The surface this binder covers is a mostly helical patch on a DUF732 domain-containing protein from Amycolatopsis. Valine, alanine and tyrosine side chains lie there among threonines and charged residues of both signs.

The target sequence: MRTRKTMAVLALALVLAGCGSEAGPTPKGGGEVATDPAALATKLRVYTADTCFTAPEQQAPKGCAKYVTELGGTVGMVRQQVSAKHPNLNALADALDKNVAAYRAAQCDAVEAPGNPCSATLRAIADSVRDIKQVIDTQIANG

The starting minibinder, 64 residues long: GQQSSSSDEDKEMPKMSEEFQKEAEKFKRRGGEIPKEFARDFMRKWGFDPDDDLIDYLYYRYLA

Modelled complex:
């Protein structure tokens, strides 16, 4: 019972390596999806709420410039979803790409008044997006 | 306005879009600029993980 040892307090050493908690995604397991189909479906849902989609002929074509640019940026994502189950997606991506190019070629980003060719081009873009979204939503629902 | 049974809690996207625009209108009326990080934080609070392109679209289409 005669032991009085109150000396030598060791401080904890810092552990620098082996953190592994930085920048890494921490999947919680189950229910998490970071695939191109889900990301594309989210974008299409946001873009189809735009009045450039719901009422294209009523818009000043120049006011749809950002909407059209964003849809042009999705063409590559659509092509990545092409498969034997959805062979029509390649043709739909081609149609969207051509109509985005037509909007640009007609300089619709400088046209204030509704009217052709810009209003018809916006309608064609909206139709292509609707068809693409229908396929993408079906693909997500199936699995 | 029609009332309906709340059986579809997963259909929050249209409601979120409406609230986003209402918040943006309030900021615009105060004369302040809304930073892009506001749009990202808003989307994340609703359970989305938007990329920078979607944030940029939301900002320039609705906030600027």

All structures and effects on binding here are computed by a model, not measured. Each candidate is made from the incumbent, the best design so far, and compared with it. Replacements are always in the binder, and target residues are marked as such.

What does K11E/M13R/D53N/R61Y do, changing charges in helices 1 and 3?

Result: The candidate ranks lower, and the start remains the incumbent. Neither is placed reliably on the target, so contacts cannot explain the difference.

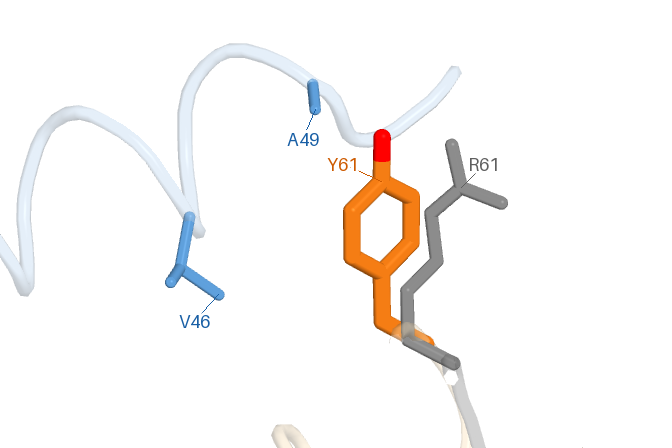
R61Y near target V46 and A49, with the old binder laid onto the new pose, the old side chain gray, the new one orange and target residues blue. Here and below, any dashes link polar atoms that lie close in one sampled model; some don't hold up in repeat predictions, and the text doesn't count them.

Suppose E9I replaces an acid in helix 1 with a hydrocarbon side chain?

Result: Predicted binding is improved, and this becomes the incumbent. A definite pose emerges, with I9 against target R45, plausibly using the nonpolar stretch of the arginine.

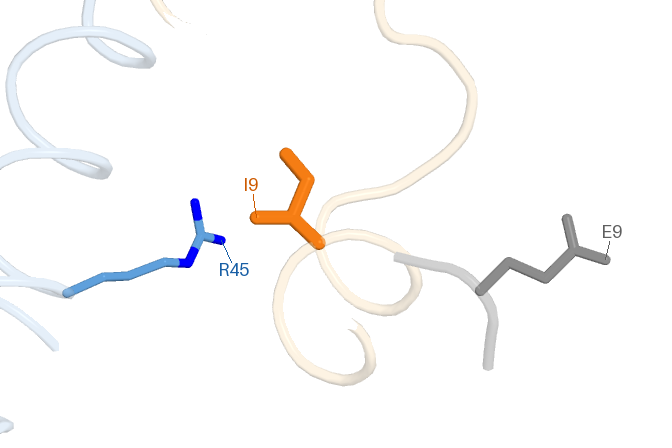
E9I beside target R45, with the old binder laid onto the new pose.

How does I9V/D51P/D53F fare?

Result: It is predicted to bind worse and is dropped. In the incumbent, I9 meets target R45, loop residue D51 forms a salt bridge with target K43, and D53 in helix 3 grazes target K43 and E70. The candidate has no dependable pose. Removing both acids near the lysine may contribute, but no replacement is isolated.

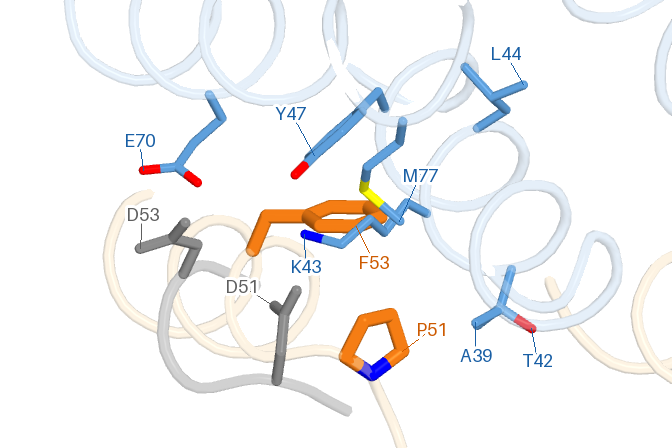
D53F and D51P laid onto the earlier pose, near target T42, K43, Y47 and E70.

What happens with Y57Q alone, in helix 3?

Result: Predicted binding is greatly reduced, so Y57 stays. The tyrosine rests against target V46, Y47, Y67 and E70 and hydrogen-bonds to target D50; with glutamine, the placement becomes uncertain. Glutamine can also form hydrogen bonds, so the ring's breadth and reach are probably what is missed.

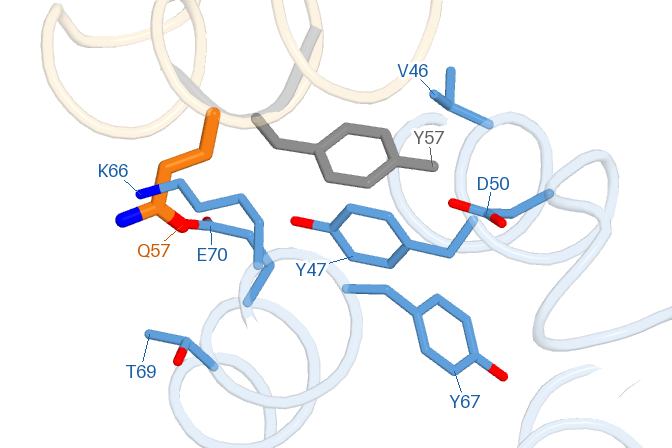
Y57Q laid onto the earlier pose, among target V46, Y47, D50, Y67 and E70.

Where does S17V/Q21K/L54I/A64Q rank?

Result: It ranks higher, and all four replacements carry forward. V17 in helix 1 reaches target A49, where serine had no lasting contact. In helix 3, L54 lay against target K43, V46 and Y47, whereas I54 covers target T42, K43 and V46. Positions 21 and 64 make no consistent contact before or after.

Elsewhere, M13 gains target V46 and D53 bridges to target K43, while F48 leaves target T42 and L58 loosens from target V46. Better nonpolar fit is a reasonable inference, though the credit belongs to the group.

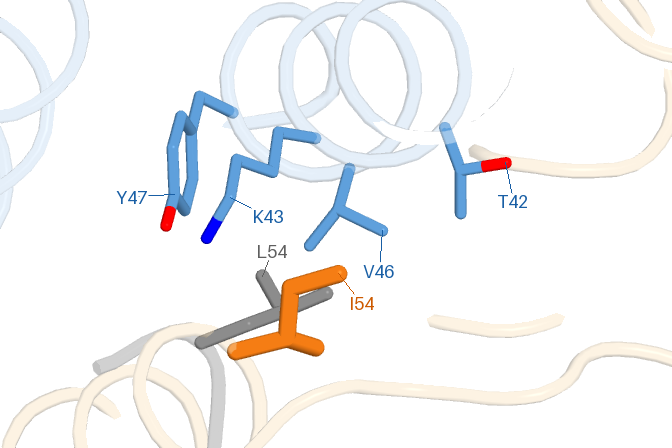
L54I with target T42, K43, V46 and Y47.

What if I54K puts a positive charge there?

Result: The predicted effect is strongly negative, and I54 is kept. Its packing against target T42, K43 and V46 gives way to an unresolved pose. Lysine presumably suits neither the nonpolar valine nor the neighbouring positive charge.

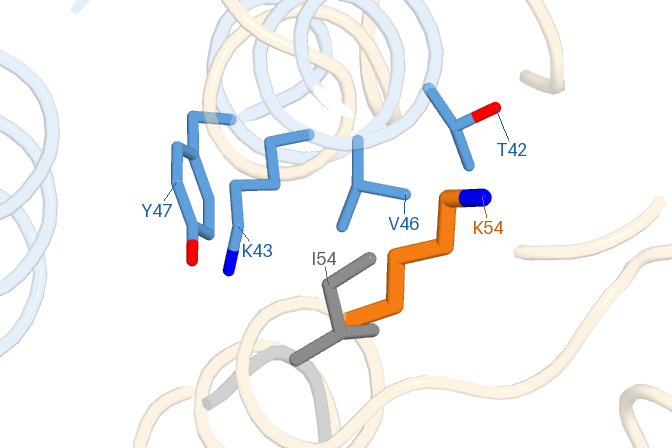
I54K laid onto the earlier pose, beside target T42, K43, V46 and Y47.

What follows from D10Q/M13H/V17L/L58A?

Result: The candidate is far inferior by the score and is set aside. In the incumbent, D10 pairs with target R45 and K133, M13 lies on target R45 and V46, V17 meets target A49, and L58 brushes target V46. No trustworthy pose survives. Charge and packing change together, so their shares cannot be separated.

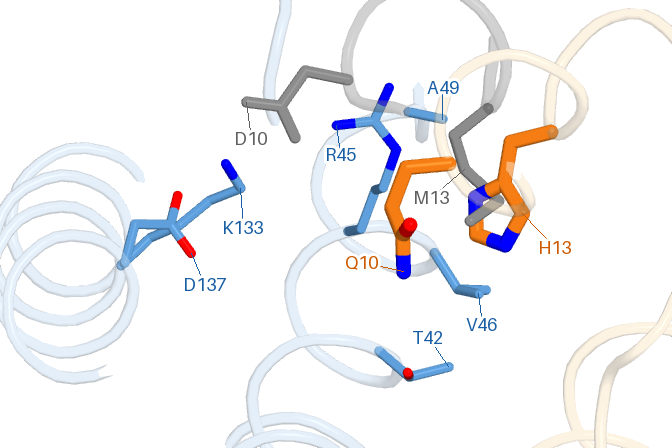
M13H and D10Q with target R45, V46, A49 and K133.

And M13D/R61N/Y62R, spanning helices 1 and 3?

Result: It ranks much lower, and the incumbent stands. An acid replaces the methionine lying on target R45 and V46, and neutral asparagine cannot reproduce the salt bridge from R61 to target D50, which Y62 only skims. Either loss could explain why the model no longer settles on a placement.

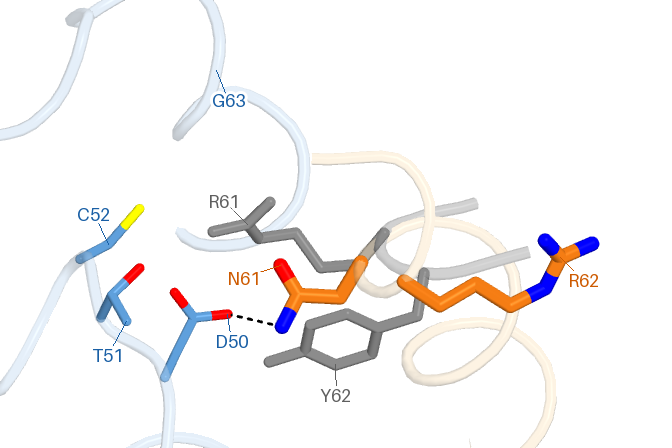
R61N and Y62R near target D50, T51, C52 and G63.

What does I9E do, restoring the original glutamate?

Result: The predicted effect is positive, and E9 is adopted. Like isoleucine, it lies against target R45, but it adds a salt bridge. The opposite replacement helped earlier, so the preference seems to depend on context: perhaps the charge pair pays only once the rest of the interface holds helix 1 in place.

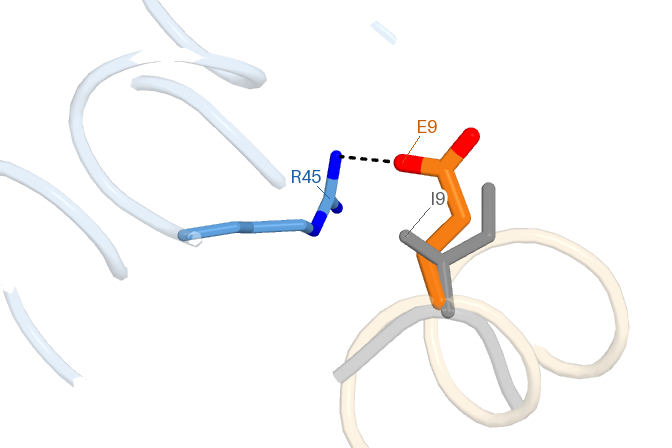
I9E beside target R45.

How does G1S/Y60R/Y62F compare?

Result: It is superior by the score and becomes the incumbent. Y60 in helix 3 lay against target G24, P25 and K66; R60 instead rests on target E70 and forms a salt bridge with it, despite the like charge of target K43 nearby. Position 62 still only grazes target D50, and position 1 has no lasting contact.

The binder shifts, bringing M13 and P14 onto target A49 and K28 near the like-charged target K66. E9 loses its packing on target R45, and D10 leaves both target K133 and the repelling target D137. The new charge pair and the new seating may both contribute.

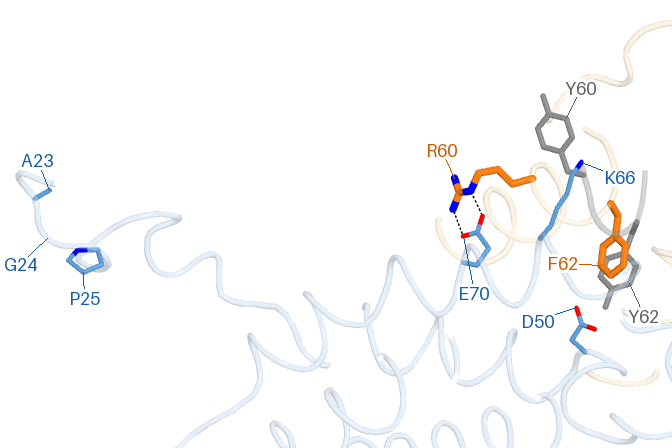
Y60R and Y62F with target G24, P25, D50, K66 and E70.

What would you expect from S6P/E9I/F42M?

Result: Predicted binding is sharply reduced, and nothing is kept. The salt bridge from E9 to target R45 gives way to a glancing touch. Positions 6 and 42 make no stable target contact in either design, but proline could disturb helix 1 and F42M could alter packing around helix 2, so the lost bridge may be only part of the cause.

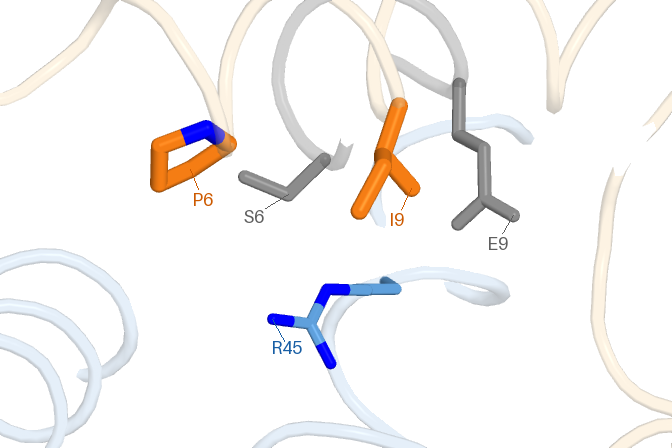
E9I and S6P with target R45.

What about Q2S/P14V/R60W/Q64D?

Result: This candidate is predicted to bind much worse and is discarded. W60 trades the salt bridge with target E70 for packing on target K66 and T69 and a backbone hydrogen bond to that lysine. Q64 had its own backbone hydrogen bond to target K66, which D64 hardly reaches. V14 still meets target A49, and position 2 stays free. The pose moves and D53 loses its packing on target K43; apparently the new contacts do not repay the losses.

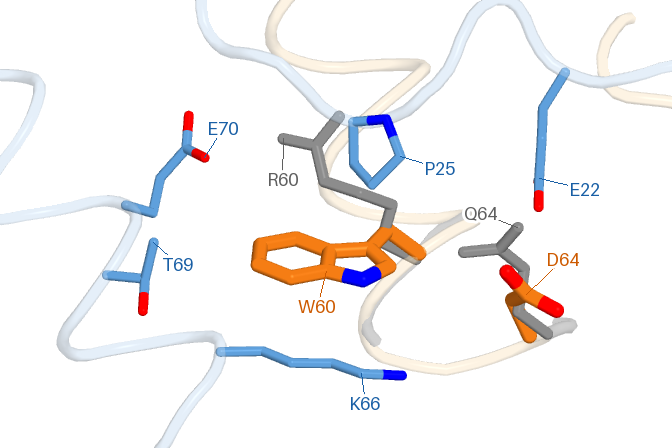
R60W and Q64D near target K66, T69 and E70, with the old binder laid onto the new pose.

What does M13V do, exchanging one nonpolar side chain for another?

Result: It ranks far lower, so M13 remains. Methionine spans target V46 and A49, whereas valine sits on target R45 and V46. As the binder shifts, P14 loses target A49 and D51 loses target T42, although E9 and D10 gain contacts. Methionine's length and flexibility probably support the better seating.

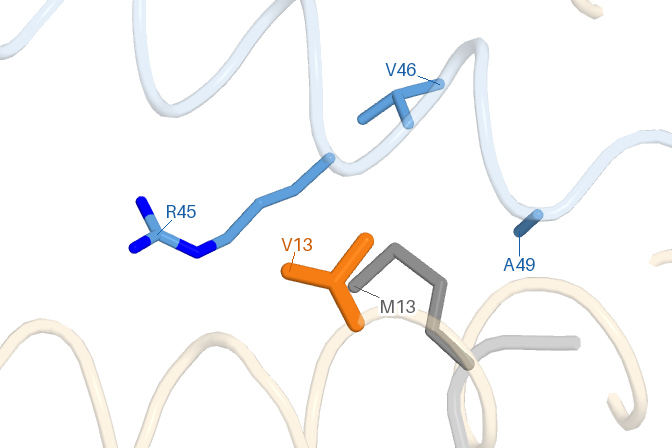
M13V with target R45, V46 and A49.

Where does E9R/D10W/E18Y/L58M land?

Result: The predicted effect is heavily negative, and the incumbent holds. Both salt bridges to target R45 disappear: R9 finds no regular partner, and W10 merely leans on the arginine. Positions 18 and 58 still just brush target T51 and V46, respectively. Losing the acids is the likeliest cause, though it is not tested alone.

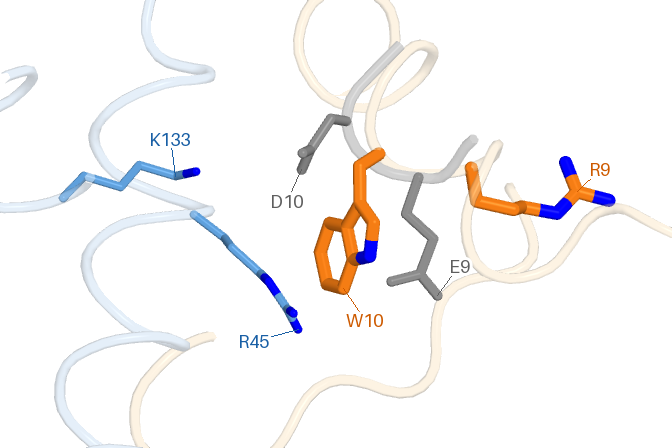
D10W and E9R near target R45 and K133.

Suppose I54D places an acid beside target K43?

Result: The candidate is markedly inferior by the score, and I54 stays. Aspartate does form a salt bridge with target K43, but the packing on target T42 and V46 goes, and P14 and V17 leave target A49 as the pose shifts. Since lysine also fares badly here, the position seems to need nonpolar bulk more than either charge.

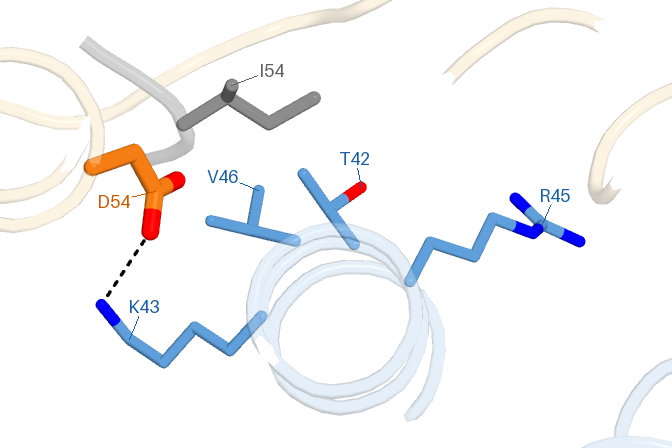
I54D with target T42, K43, R45 and V46.

How does D10A/V17K/D53T/R60K turn out?

Result: It is predicted to bind far worse and is not adopted. It removes the acids that pair with target R45 and K43, puts a charge where V17 meets target A49, and shortens the partner of target E70. With no credible pose, these possible causes cannot be told apart.

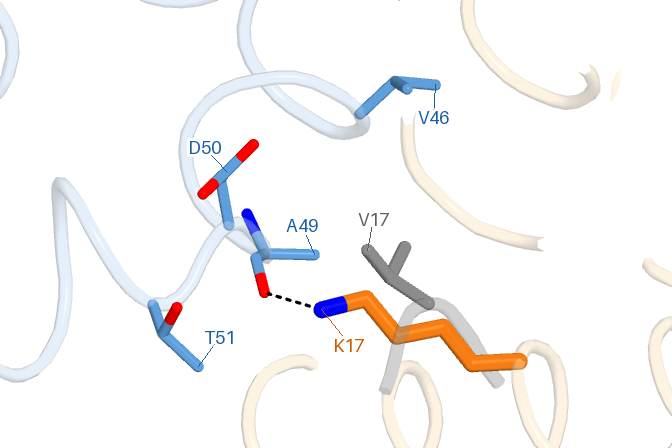
V17K near target V46, A49, D50 and T51.

The best design overall is the incumbent established by G1S/Y60R/Y62F. It ranks far higher than the start and has a confidently predicted interface. With position 9 back at glutamate, its net replacements are G1S/S17V/Q21K/L54I/Y60R/Y62F/A64Q.

Its sequence: SQQSSSSDEDKEMPKMVEEFKKEAEKFKRRGGEIPKEFARDFMRKWGFDPDDDIIDYLYRRFLQ

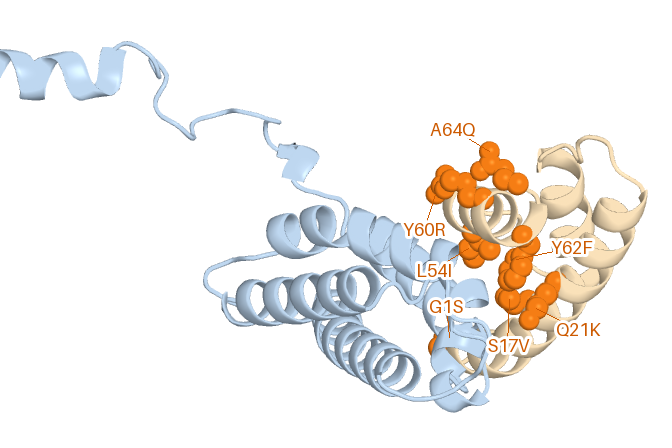
The whole final complex, with the target pale blue, the binder pale orange and side chains that differ from the start as orange spheres.

So what does this target want from a binder? The predictions favor a nonpolar centre over target V46 and A49, supplied by helices 1 and 3. Single replacements give the clearest evidence: long, flexible M13, hydrophobic I54, and aromatic Y57, which also hydrogen-bonds to target D50. P14 and V17 extend the cover over target A49.

Around that centre, the predictions favor complementary charges: acids at binder positions 9 and 10 for target R45, an acid at 53 for target K43, and arginines at 60 and 61 for target E70 and D50. This evidence is less direct, since most comes from grouped replacements and position 9 depends on its setting. The changes to avoid, by these predictions, are a charge at binder position 54, a shorter side chain at 13, loss of the ring at 57, and stripping away the surrounding salt bridges.